# A nanobody against riboflavin synthase subunit alpha

An aspartate stood out at this site, projecting from a short helix beside a phenylalanine and close to a methionine. It belonged to the target, a sequence from riboflavin synthase subunit alpha of Glaesserella parasuis, and the binder facing it was a nanobody. All structures and binding effects described here were predicted by computation, and none was measured.

Target sequence: MDSYYRHNGDLKEITKDVGLTVWIVAKTLEQLNLSPNWASYKERAETGLKGDWAENEFKRLVPSAIDMNMQYQMNNPRFDFVVNNKEIDVKYSSVRKVRGSNQYALRYDPDNLPDFFCLFASDDEVEKSDGPPSGYRILLLPREILPKNKTQVNINSDPDNKRASSTMYWDFAVEPAALSALLENI

Starting nanobody: QVQLQESGGGLVQAGSSLRLACAATGSISSKSPMGWYRQAPGKQRGMVAIITSNGVTNYADSVKGRFTISRDNAKNTVYLQMNSLKPEDTATYYCHAGVRSSGSRYAAASSYWGQGTQVTVSS

Folding the sequences together gives this model.
């Protein structure tokens, strides 16, 4: 309560003041009928919030997924879910310009790969914030197509760009409604 | 509506070769990614080899150097040449094809599977 008023409802300052996670603070404020202010926290934790959205959307699309995050710290480089005994790591990428082209990025540890990455490729640029993406596509990437001598691949945002070798990753694009059935069959 | 028909499976001795074929009929193009997956009893289905829309081939580590995927675009057929077969290669082998909607903002892959062909490698 006191922290809420000292910081004018600013969640970032309240979480620093009380030492609780932002989710716990936001739920507590709702229970006290107080309005949380997400603005400063979104500025600092935007990438984390987008990753959280992608994991929640994956759980919504794939109800059979076993959530491994309760066994690992958030941002652990292992994997997020198990589906049909397959390790799935969920990733989110906004579109960004890299060396003059619009691309997505997938970062990974080549020595600790899951069976699949499920990449939510947002239509939004990295500078756009607030809420779920305006649109997205899903790439379900098997570990075998990722180079083991790198820690990142860039993926051209145009699936029809024949000059970019990274266009091949769009072969693994999956309709959101078909994701659960595909995972249960591979 | 794509139909996939596998052929070429059988029972062979370790060290032998087999060639699997997957003939595709229906609304499929030479740009459709295709591949082979396998599933042994009690195991999950796993990727063996794929050929992407731009012709790049990828293999599971366990088969690299022994198996070769190729495509005959005139026949809409993908092949898996399997050399130096081992007992651990024993599985049902499934053909897979992806079809991406042309012109769609949403790049959806429709997945099509064959019924499978059995490969058994005895020691």
């Amino acid at each position: 309560m006191d922290s809420y008023y000292r910081h004018n409802g600013d969640l970032k300052e309240i979480t620093k003041d009380v030492g609780l996670t932002v989710w716990i603070v936001a739920k507590t404020l709702e229970q006290l009928n107080l309005s949380p202010n997400w603005a400063s926290y979104k500025e600092r934790a935007e990438t984390g919030l987008k990753g959280d959205w992608a994991e929640n959307e994956f759980k919504r699309l794939v109800p059979s997924a076993i959530d491994m995050n309760m066994q690992y710290q958030m941002n652990n480089p292992r994997f997020d879910f198990v589906v049909n005994n397959k390790e799935i790591d969920v990733k989110y990428s906004s579109v960004r310009k890299v060396r003059g082209s619009n691309q997505y990025a997938l970062r990974y540890d080549p020595d600790n790969l899951p069976d699949f990455f499920c990449l939510f490729a947002s239509d939004d640029e990295v500078e756009k914030s607030d809420g779920p993406p305006s649109g997205y596509r899903i790439l379900l990437l098997p570990r075998e197509i990722l180079p083991k001598n790198k820690t990142q691949v860039n993926i051209n945002s145009d699936p029809d760009n024949k000059r970019a070798s990274s266009t091949m990753y769009w072969d693994f694009a999956v309709e959101p409604a078909a994701l659960s059935a595909l995972l249960e069959n591979i | 509506q794509v139909q996939l028909q596998e052929s070429g499976g059988g029972l062979v001795q370790a060290g032998s070769s087999l060639r699997l074929a997957c003939a595709a009929t229906g609304s499929i193009s030479s740009k459709s990614p295709m591949g082979w997956y396998r599933q042994a009893p009690g195991k999950q289905r796993g990727m063996v080899a794929i050929i992407t829309s731009n012709g790049v081939t990828n293999y599971a580590d366990s088969v690299k150097g022994r198996f070769t995927i190729s495509r005959d675009n005139a026949k809409n057929t993908v092949y898996l040449q399997m050399n130096s077969l081992k007992p651990e290669d024993t599985a049902t082998y499934y053909c897979h094809a992806g079809v991406r909607s042309s012109g769609s903002r949403y790049a959806a892959a429709s997945s099509y599977w064959g019924q499978g062909t059995q490969v058994t490698v005895s020691s």

Residues were numbered sequentially along each chain, without an antibody numbering scheme. Initially, the binder's CDR1 and CDR2 loops met the target helix bearing Met168, Asp171 and Phe172, while CDR3 reached the adjoining loop from Ala173 to Glu175. Each variant was built on and compared with the best design so far, called the reference.

## The Asp171 helix and its adjoining loop

Carrying Asn54Arg/Tyr106Gly/Ala108Ile, the binder was predicted to attach far more firmly. In CDR2, Asn54 had only grazed the target, whereas the longer arginine lay against the target's Thr167 and Met168. In CDR3, Gly106 gave up the tyrosine's contacts with the target's Tyr136 and Arg137, while Ile108 formed backbone hydrogen bonds with Ala173 and Glu175 and rested on Val174. The whole pose shifted, so no single substitution could be credited. All three entered the reference.

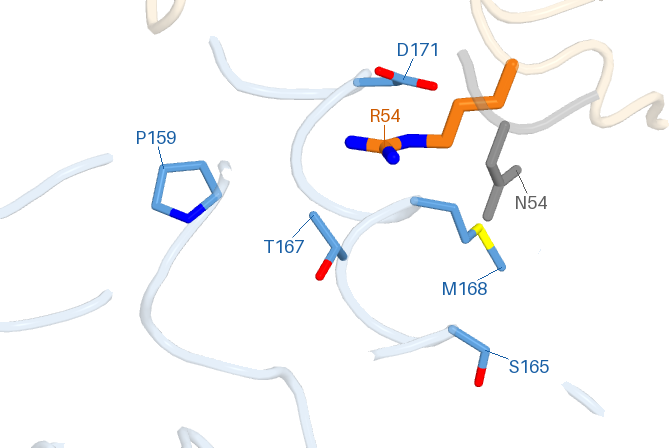
Asn54Arg near the target's Thr167, Met168 and Asp171, with the old side chain in gray, the new one in orange and target residues in blue. Throughout, dashed lines are the polar contacts of just the one model drawn; a bond that most other predictions lack is treated as absent in the text.

For predicted binding, Pro33Lys/Arg54Phe was very harmful. Pro33 in CDR1 had lightly touched the target's Asp171, and Arg54 had lain against Thr167 and Met168. The variant could not be placed reliably on the target, leaving the contribution of each substitution unclear.

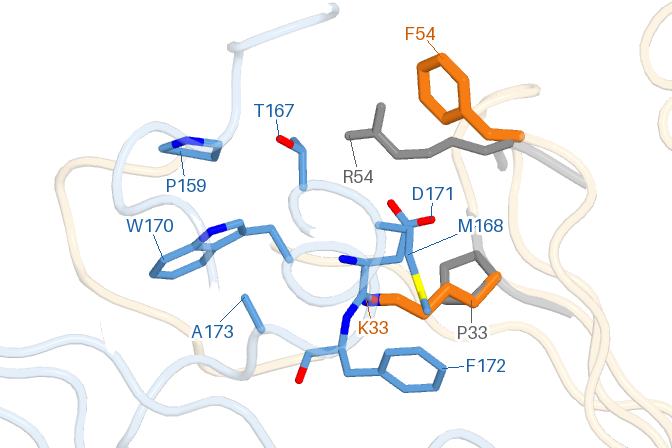
Arg54Phe and Pro33Lys laid onto the earlier pose, near the target's Met168, Asp171 and Phe172.

The binder was next altered by Ala109Ser in CDR3, which tightened its modelled grip. The alanine had brushed the target's Glu175 and Ala178, whereas the serine settled against Glu175, and the binder's Pro33 gained contact with Phe172. A small polar side chain plausibly suited the acidic neighbour, although no new hydrogen bond appeared. Ser109 was retained.

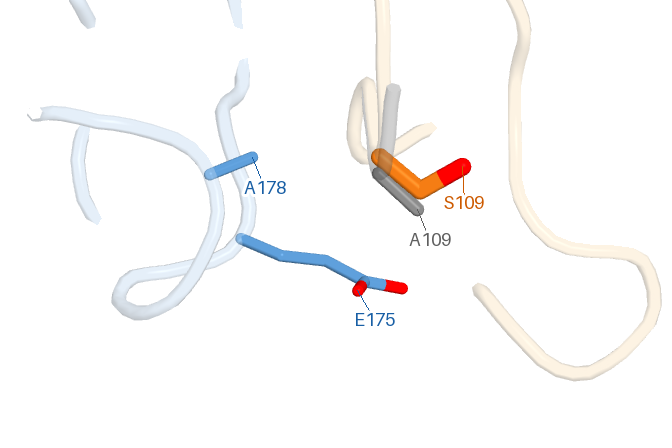
Ala109Ser beside the target's Glu175 and Ala178.

With Gly106Tyr/Ile108Val/Ser111Ala installed in CDR3, the nanobody was expected to be a far inferior binder. No dependable pose emerged. Gly106 had made no lasting contact and Ser111 very little, but Ile108 had rested on the target's Val174 and Leu182. Shortening it may have loosened that fit, although the substitutions were not separated.

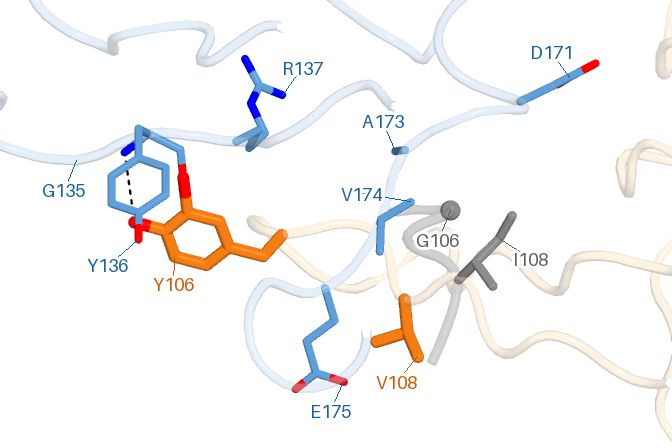
Ile108Val and Gly106Tyr with the target's Tyr136, Arg137 and Ala173 to Glu175.

Carrying Arg105Ser/Ile108Phe, the binder was predicted to attach much less firmly. Position 105 was marginal before and after, near the target's Pro159. Phe108 preserved the backbone hydrogen bonds and the contact with Val174, but lost Leu182. A rigid ring may have fitted less well than a branched chain, yet these modest differences did not explain so large a decline.

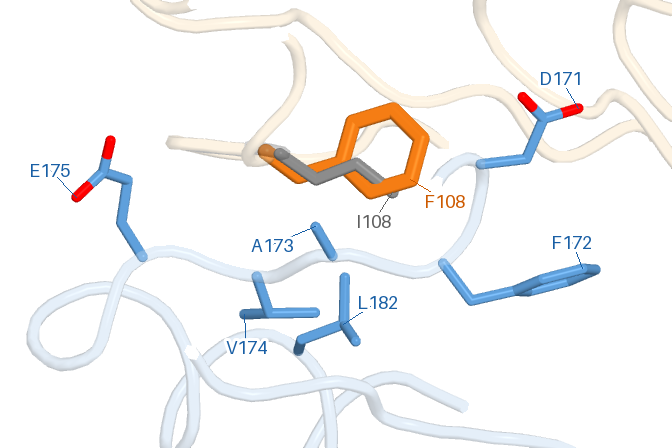
Ile108Phe near the target's Ala173, Val174, Glu175 and Leu182.

## The helix face and its surroundings

For modelled binding, Pro33Lys alone was very harmful. The proline had sat against the target's Asp171 and Phe172, and with lysine no reliable complex formed. Despite the nearby negative charge, this position apparently could not accommodate a long, positively charged side chain. The substitution was enough to account for the earlier result with Pro33Lys/Arg54Phe.

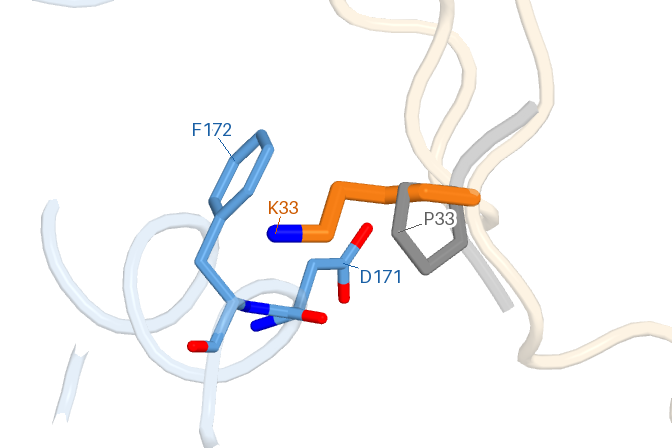
Pro33Lys laid onto the earlier pose, beside the target's Asp171 and Phe172.

Altering CDR2 by Ser53Ala/Tyr59Phe loosened the predicted grip. Ser53 had hydrogen-bonded to the target's Asp171 through both backbone and side chain, whereas alanine scarcely reached it. The binder's Thr52 picked up a hydrogen bond to Asp171, but Pro33 lost its hold on the helix. Because position 59 only skimmed the target's Glu144 with either ring, the missing serine hydroxyl was the likelier cause.

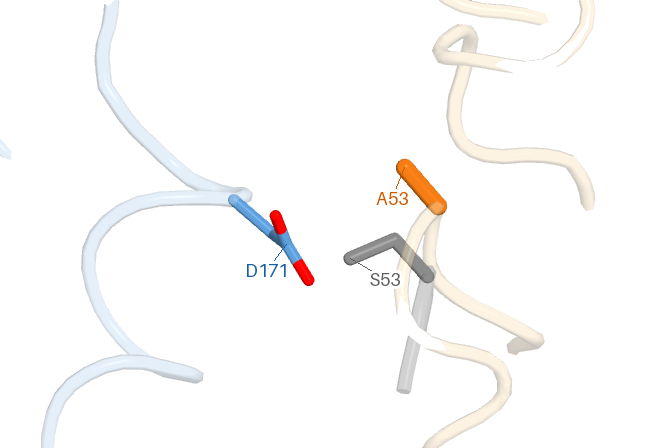
Ser53Ala beside the target's Asp171.

With Pro33Lys/Arg54Asp/Gly106Trp installed, the computed binder was far inferior and had no credible pose. In the reference, Arg54 hydrogen-bonded to the backbone of the target's Lys162 and Ala164, which an aspartate side chain would be poorly equipped to do. Lys33 had already been disruptive alone, however, so neither Asp54 nor Trp106 could be judged.

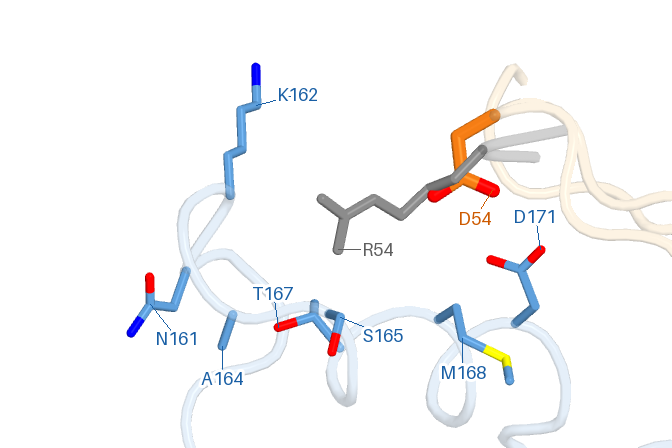
Arg54Asp laid onto the earlier pose, near the target's Lys162, Ala164 and Met168.

Carrying Lys31Asn/Asn58Tyr/Ala107Ile, one substitution in each CDR, the binder was expected to attach far less firmly. Position 31 lost a faint contact with the target's Asp171. Tyr58 exchanged the asparagine's contacts with Glu144 for one with Met168, keeping Ile145, while Ile107 covered the same Ala173 to Glu175 stretch as alanine. The binder's Pro33 again lost contact with the helix, suggesting that added bulk had disturbed the fit.

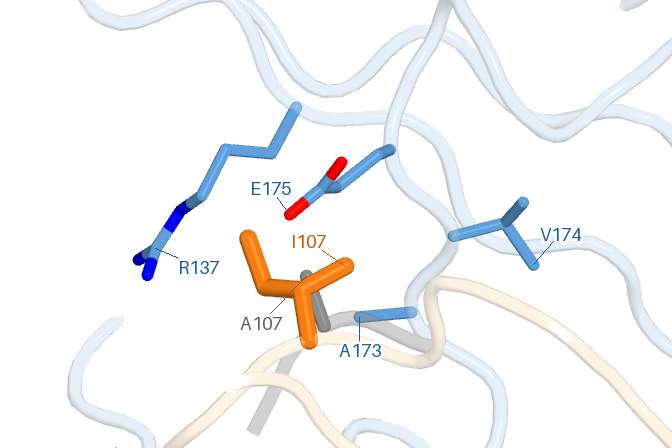
Ala107Ile near the target's Arg137, Ala173, Val174 and Glu175.

For predicted binding, Ser104Thr/Ser109Gly in CDR3 was harmful. Position 104 made no persistent contact with either side chain. Gly109 only brushed the target's Glu175, where serine had rested, and contacts with Phe172, Ala164 and Glu144 were lost elsewhere. Together with the earlier gain over alanine, this suggested that the serine helped to seat the loop.

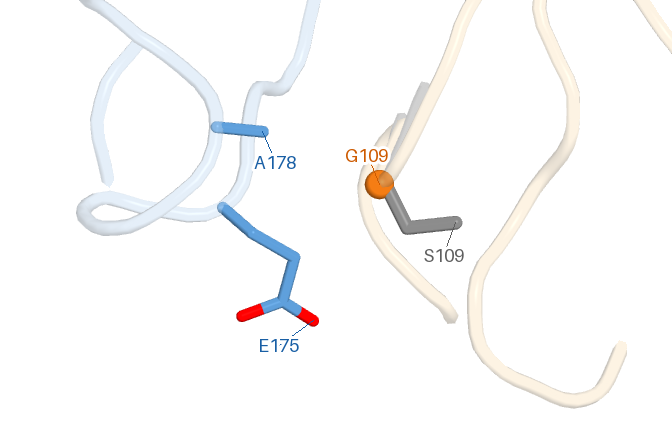
Ser109Gly beside the target's Glu175 and Ala178.

The binder was then altered by Thr52Ile/Gly106Tyr/Ser109Phe, and its modelled grip was greatly loosened, with no trustworthy pose remaining. Thr52 in CDR2 had touched the target's Phe172, Ser109 had touched Glu175, and Gly106 had been free. Every replacement was larger, making crowding plausible, but its location could not be established.

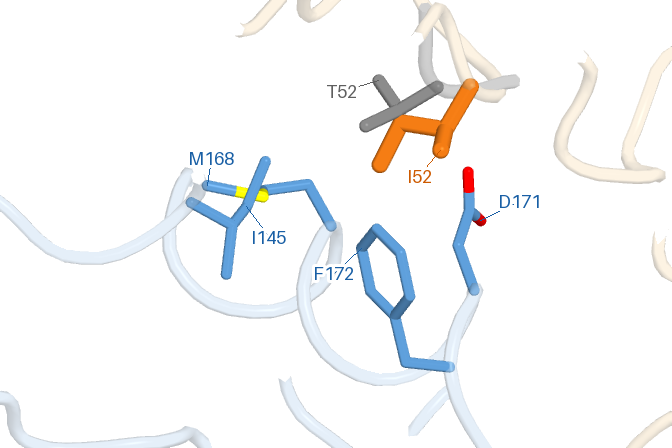
Thr52Ile laid onto the earlier pose, near the target's Met168, Asp171 and Phe172.

With Ser53Lys/Ser110Thr installed, the nanobody was predicted to be a much inferior binder. Lys53 lost the serine's hydrogen bonds to the target's Asp171 and formed no salt bridge in their place, while position 110 in CDR3 remained peripheral, near Ala178. As with alanine at position 53, Pro33 also lost its helix contacts. The aspartate seemed to require a short, well-placed hydrogen-bond donor more than an opposite charge.

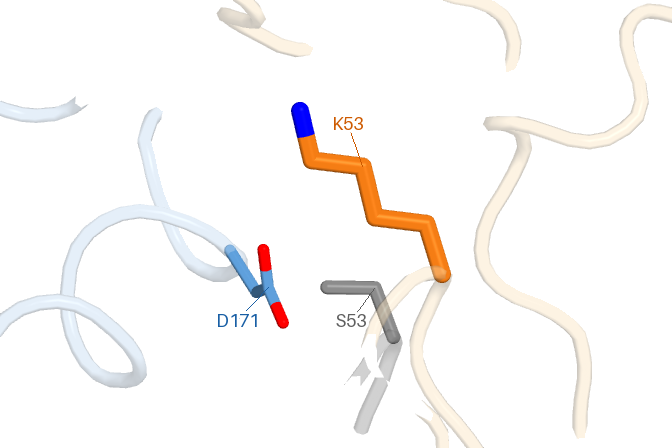
Ser53Lys beside the target's Asp171.

## Around Met168, Ile145 and Arg137

Carrying Thr52Val/Val56Asn in CDR2, the binder was predicted to attach more firmly. Threonine had contacted only the target's Phe172, whereas valine lay against Met168, Asp171 and Phe172. Asn56 also made fuller contact with Met168 than its predecessor. Exchanging a hydroxyl for a methyl group at nearly constant size plausibly suited this hydrophobic patch, though the gain belonged to the pair. Both entered the reference.

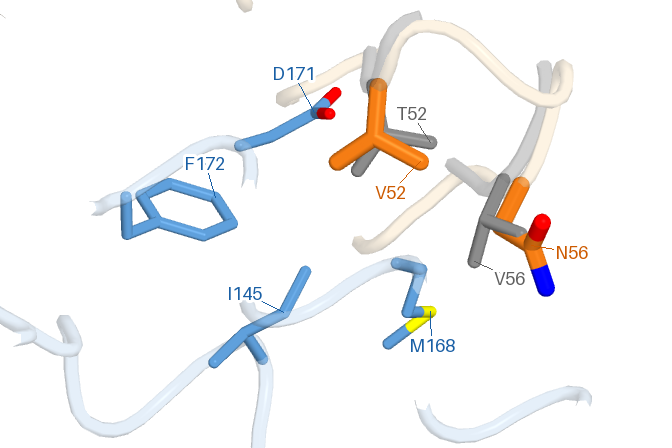
Thr52Val and Val56Asn near the target's Ile145, Met168, Asp171 and Phe172.

For computed binding, Val52Gly/Arg105Tyr/Ser110Pro was very harmful, and no convincing pose was found. Glycine removed the side chain that had covered the target's Met168, Asp171 and Phe172. Arg105 and Ser110 had been marginal, although proline could have distorted CDR3, so the loss could not be assigned to position 52 alone.

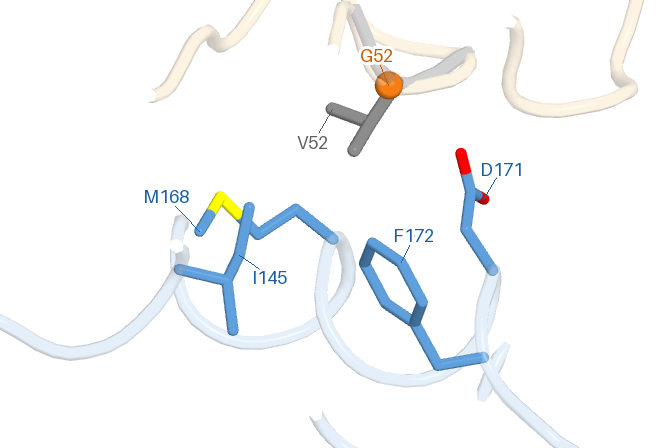
Val52Gly laid onto the earlier pose, near the target's Met168, Asp171 and Phe172.

Altering the binder by Pro33Val/Asn58Ala tightened its predicted grip. Val33 kept the proline's contacts with the target's Asp171 and Phe172. Ala58 stayed against Glu144 and Ile145 but gave up a hydrogen bond to the Glu144 backbone. Elsewhere, the binder's Ile108 left Leu182 and its Ser111 lost hydrogen bonds to Asn185. The contacts therefore did not explain the gain, although compact nonpolar residues may have suited both positions. The pair was retained.

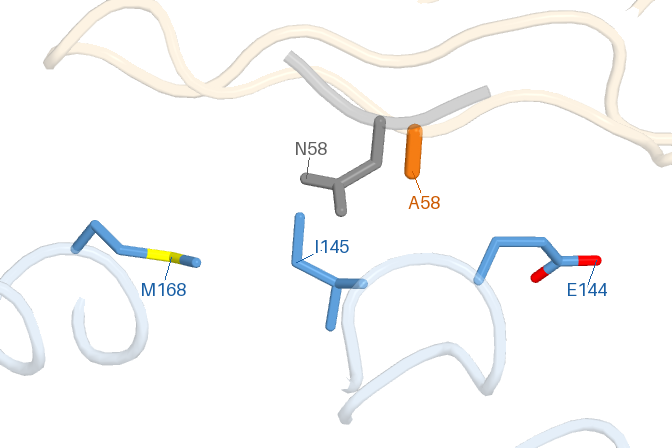
Asn58Ala near the target's Glu144, Ile145 and Met168.

With Gly106Leu installed in CDR3, the nanobody was expected to be a roughly equivalent binder. The leucine's backbone formed a hydrogen bond to the target's Arg137, where glycine had made no lasting contact, but this brought no clear benefit. The position could evidently accept some bulk, and the reference kept Gly106.

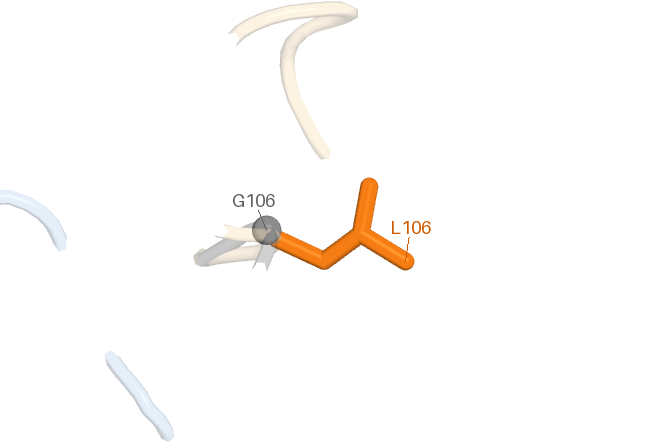
Gly106Leu, with no target residue close enough to be drawn.

## The interface as a whole

The best design carried Pro33Val/Thr52Val/Asn54Arg/Val56Asn/Asn58Ala/Tyr106Gly/Ala108Ile/Ala109Ser. It was predicted to bind far better than the starting nanobody, and its interface was modelled with confidence.

Final nanobody: QVQLQESGGGLVQAGSSLRLACAATGSISSKSVMGWYRQAPGKQRGMVAIIVSRGNTAYADSVKGRFTISRDNAKNTVYLQMNSLKPEDTATYYCHAGVRSSGSRGAISSSYWGQGTQVTVSS

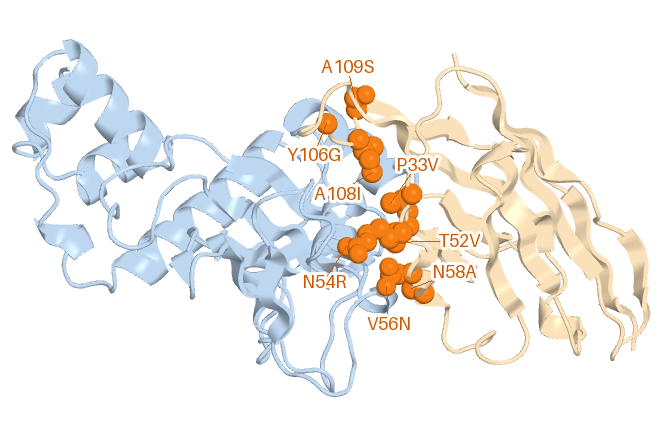
The final complex, with the target in pale blue, the binder in pale orange and side chains that differ from the start as orange spheres.

The predictions favored a close fit to the target's Met168, Asp171 and Phe172. On the binder, this meant compact nonpolar side chains at positions 33 and 52, a serine at 53 to hydrogen-bond with Asp171, and an arginine at 54 to cover Met168 and reach the backbone of Lys162 and Ala164. Asparagine at 56 and alanine at 58 completed this face. Along the target's Ala173 to Glu175 loop, the favored binder residues were a small alanine at 107, an isoleucine at 108 paired backbone to backbone, and a serine at 109, while position 106 needed no side chain.

The clearest substitution to avoid was lysine at position 33. With less certainty, because they were tested only in combinations, the predictions also disfavored replacing Ser53 or Ile108, stripping the side chain from 52 or 109, and adding bulk at 52, 58, 107 or 109.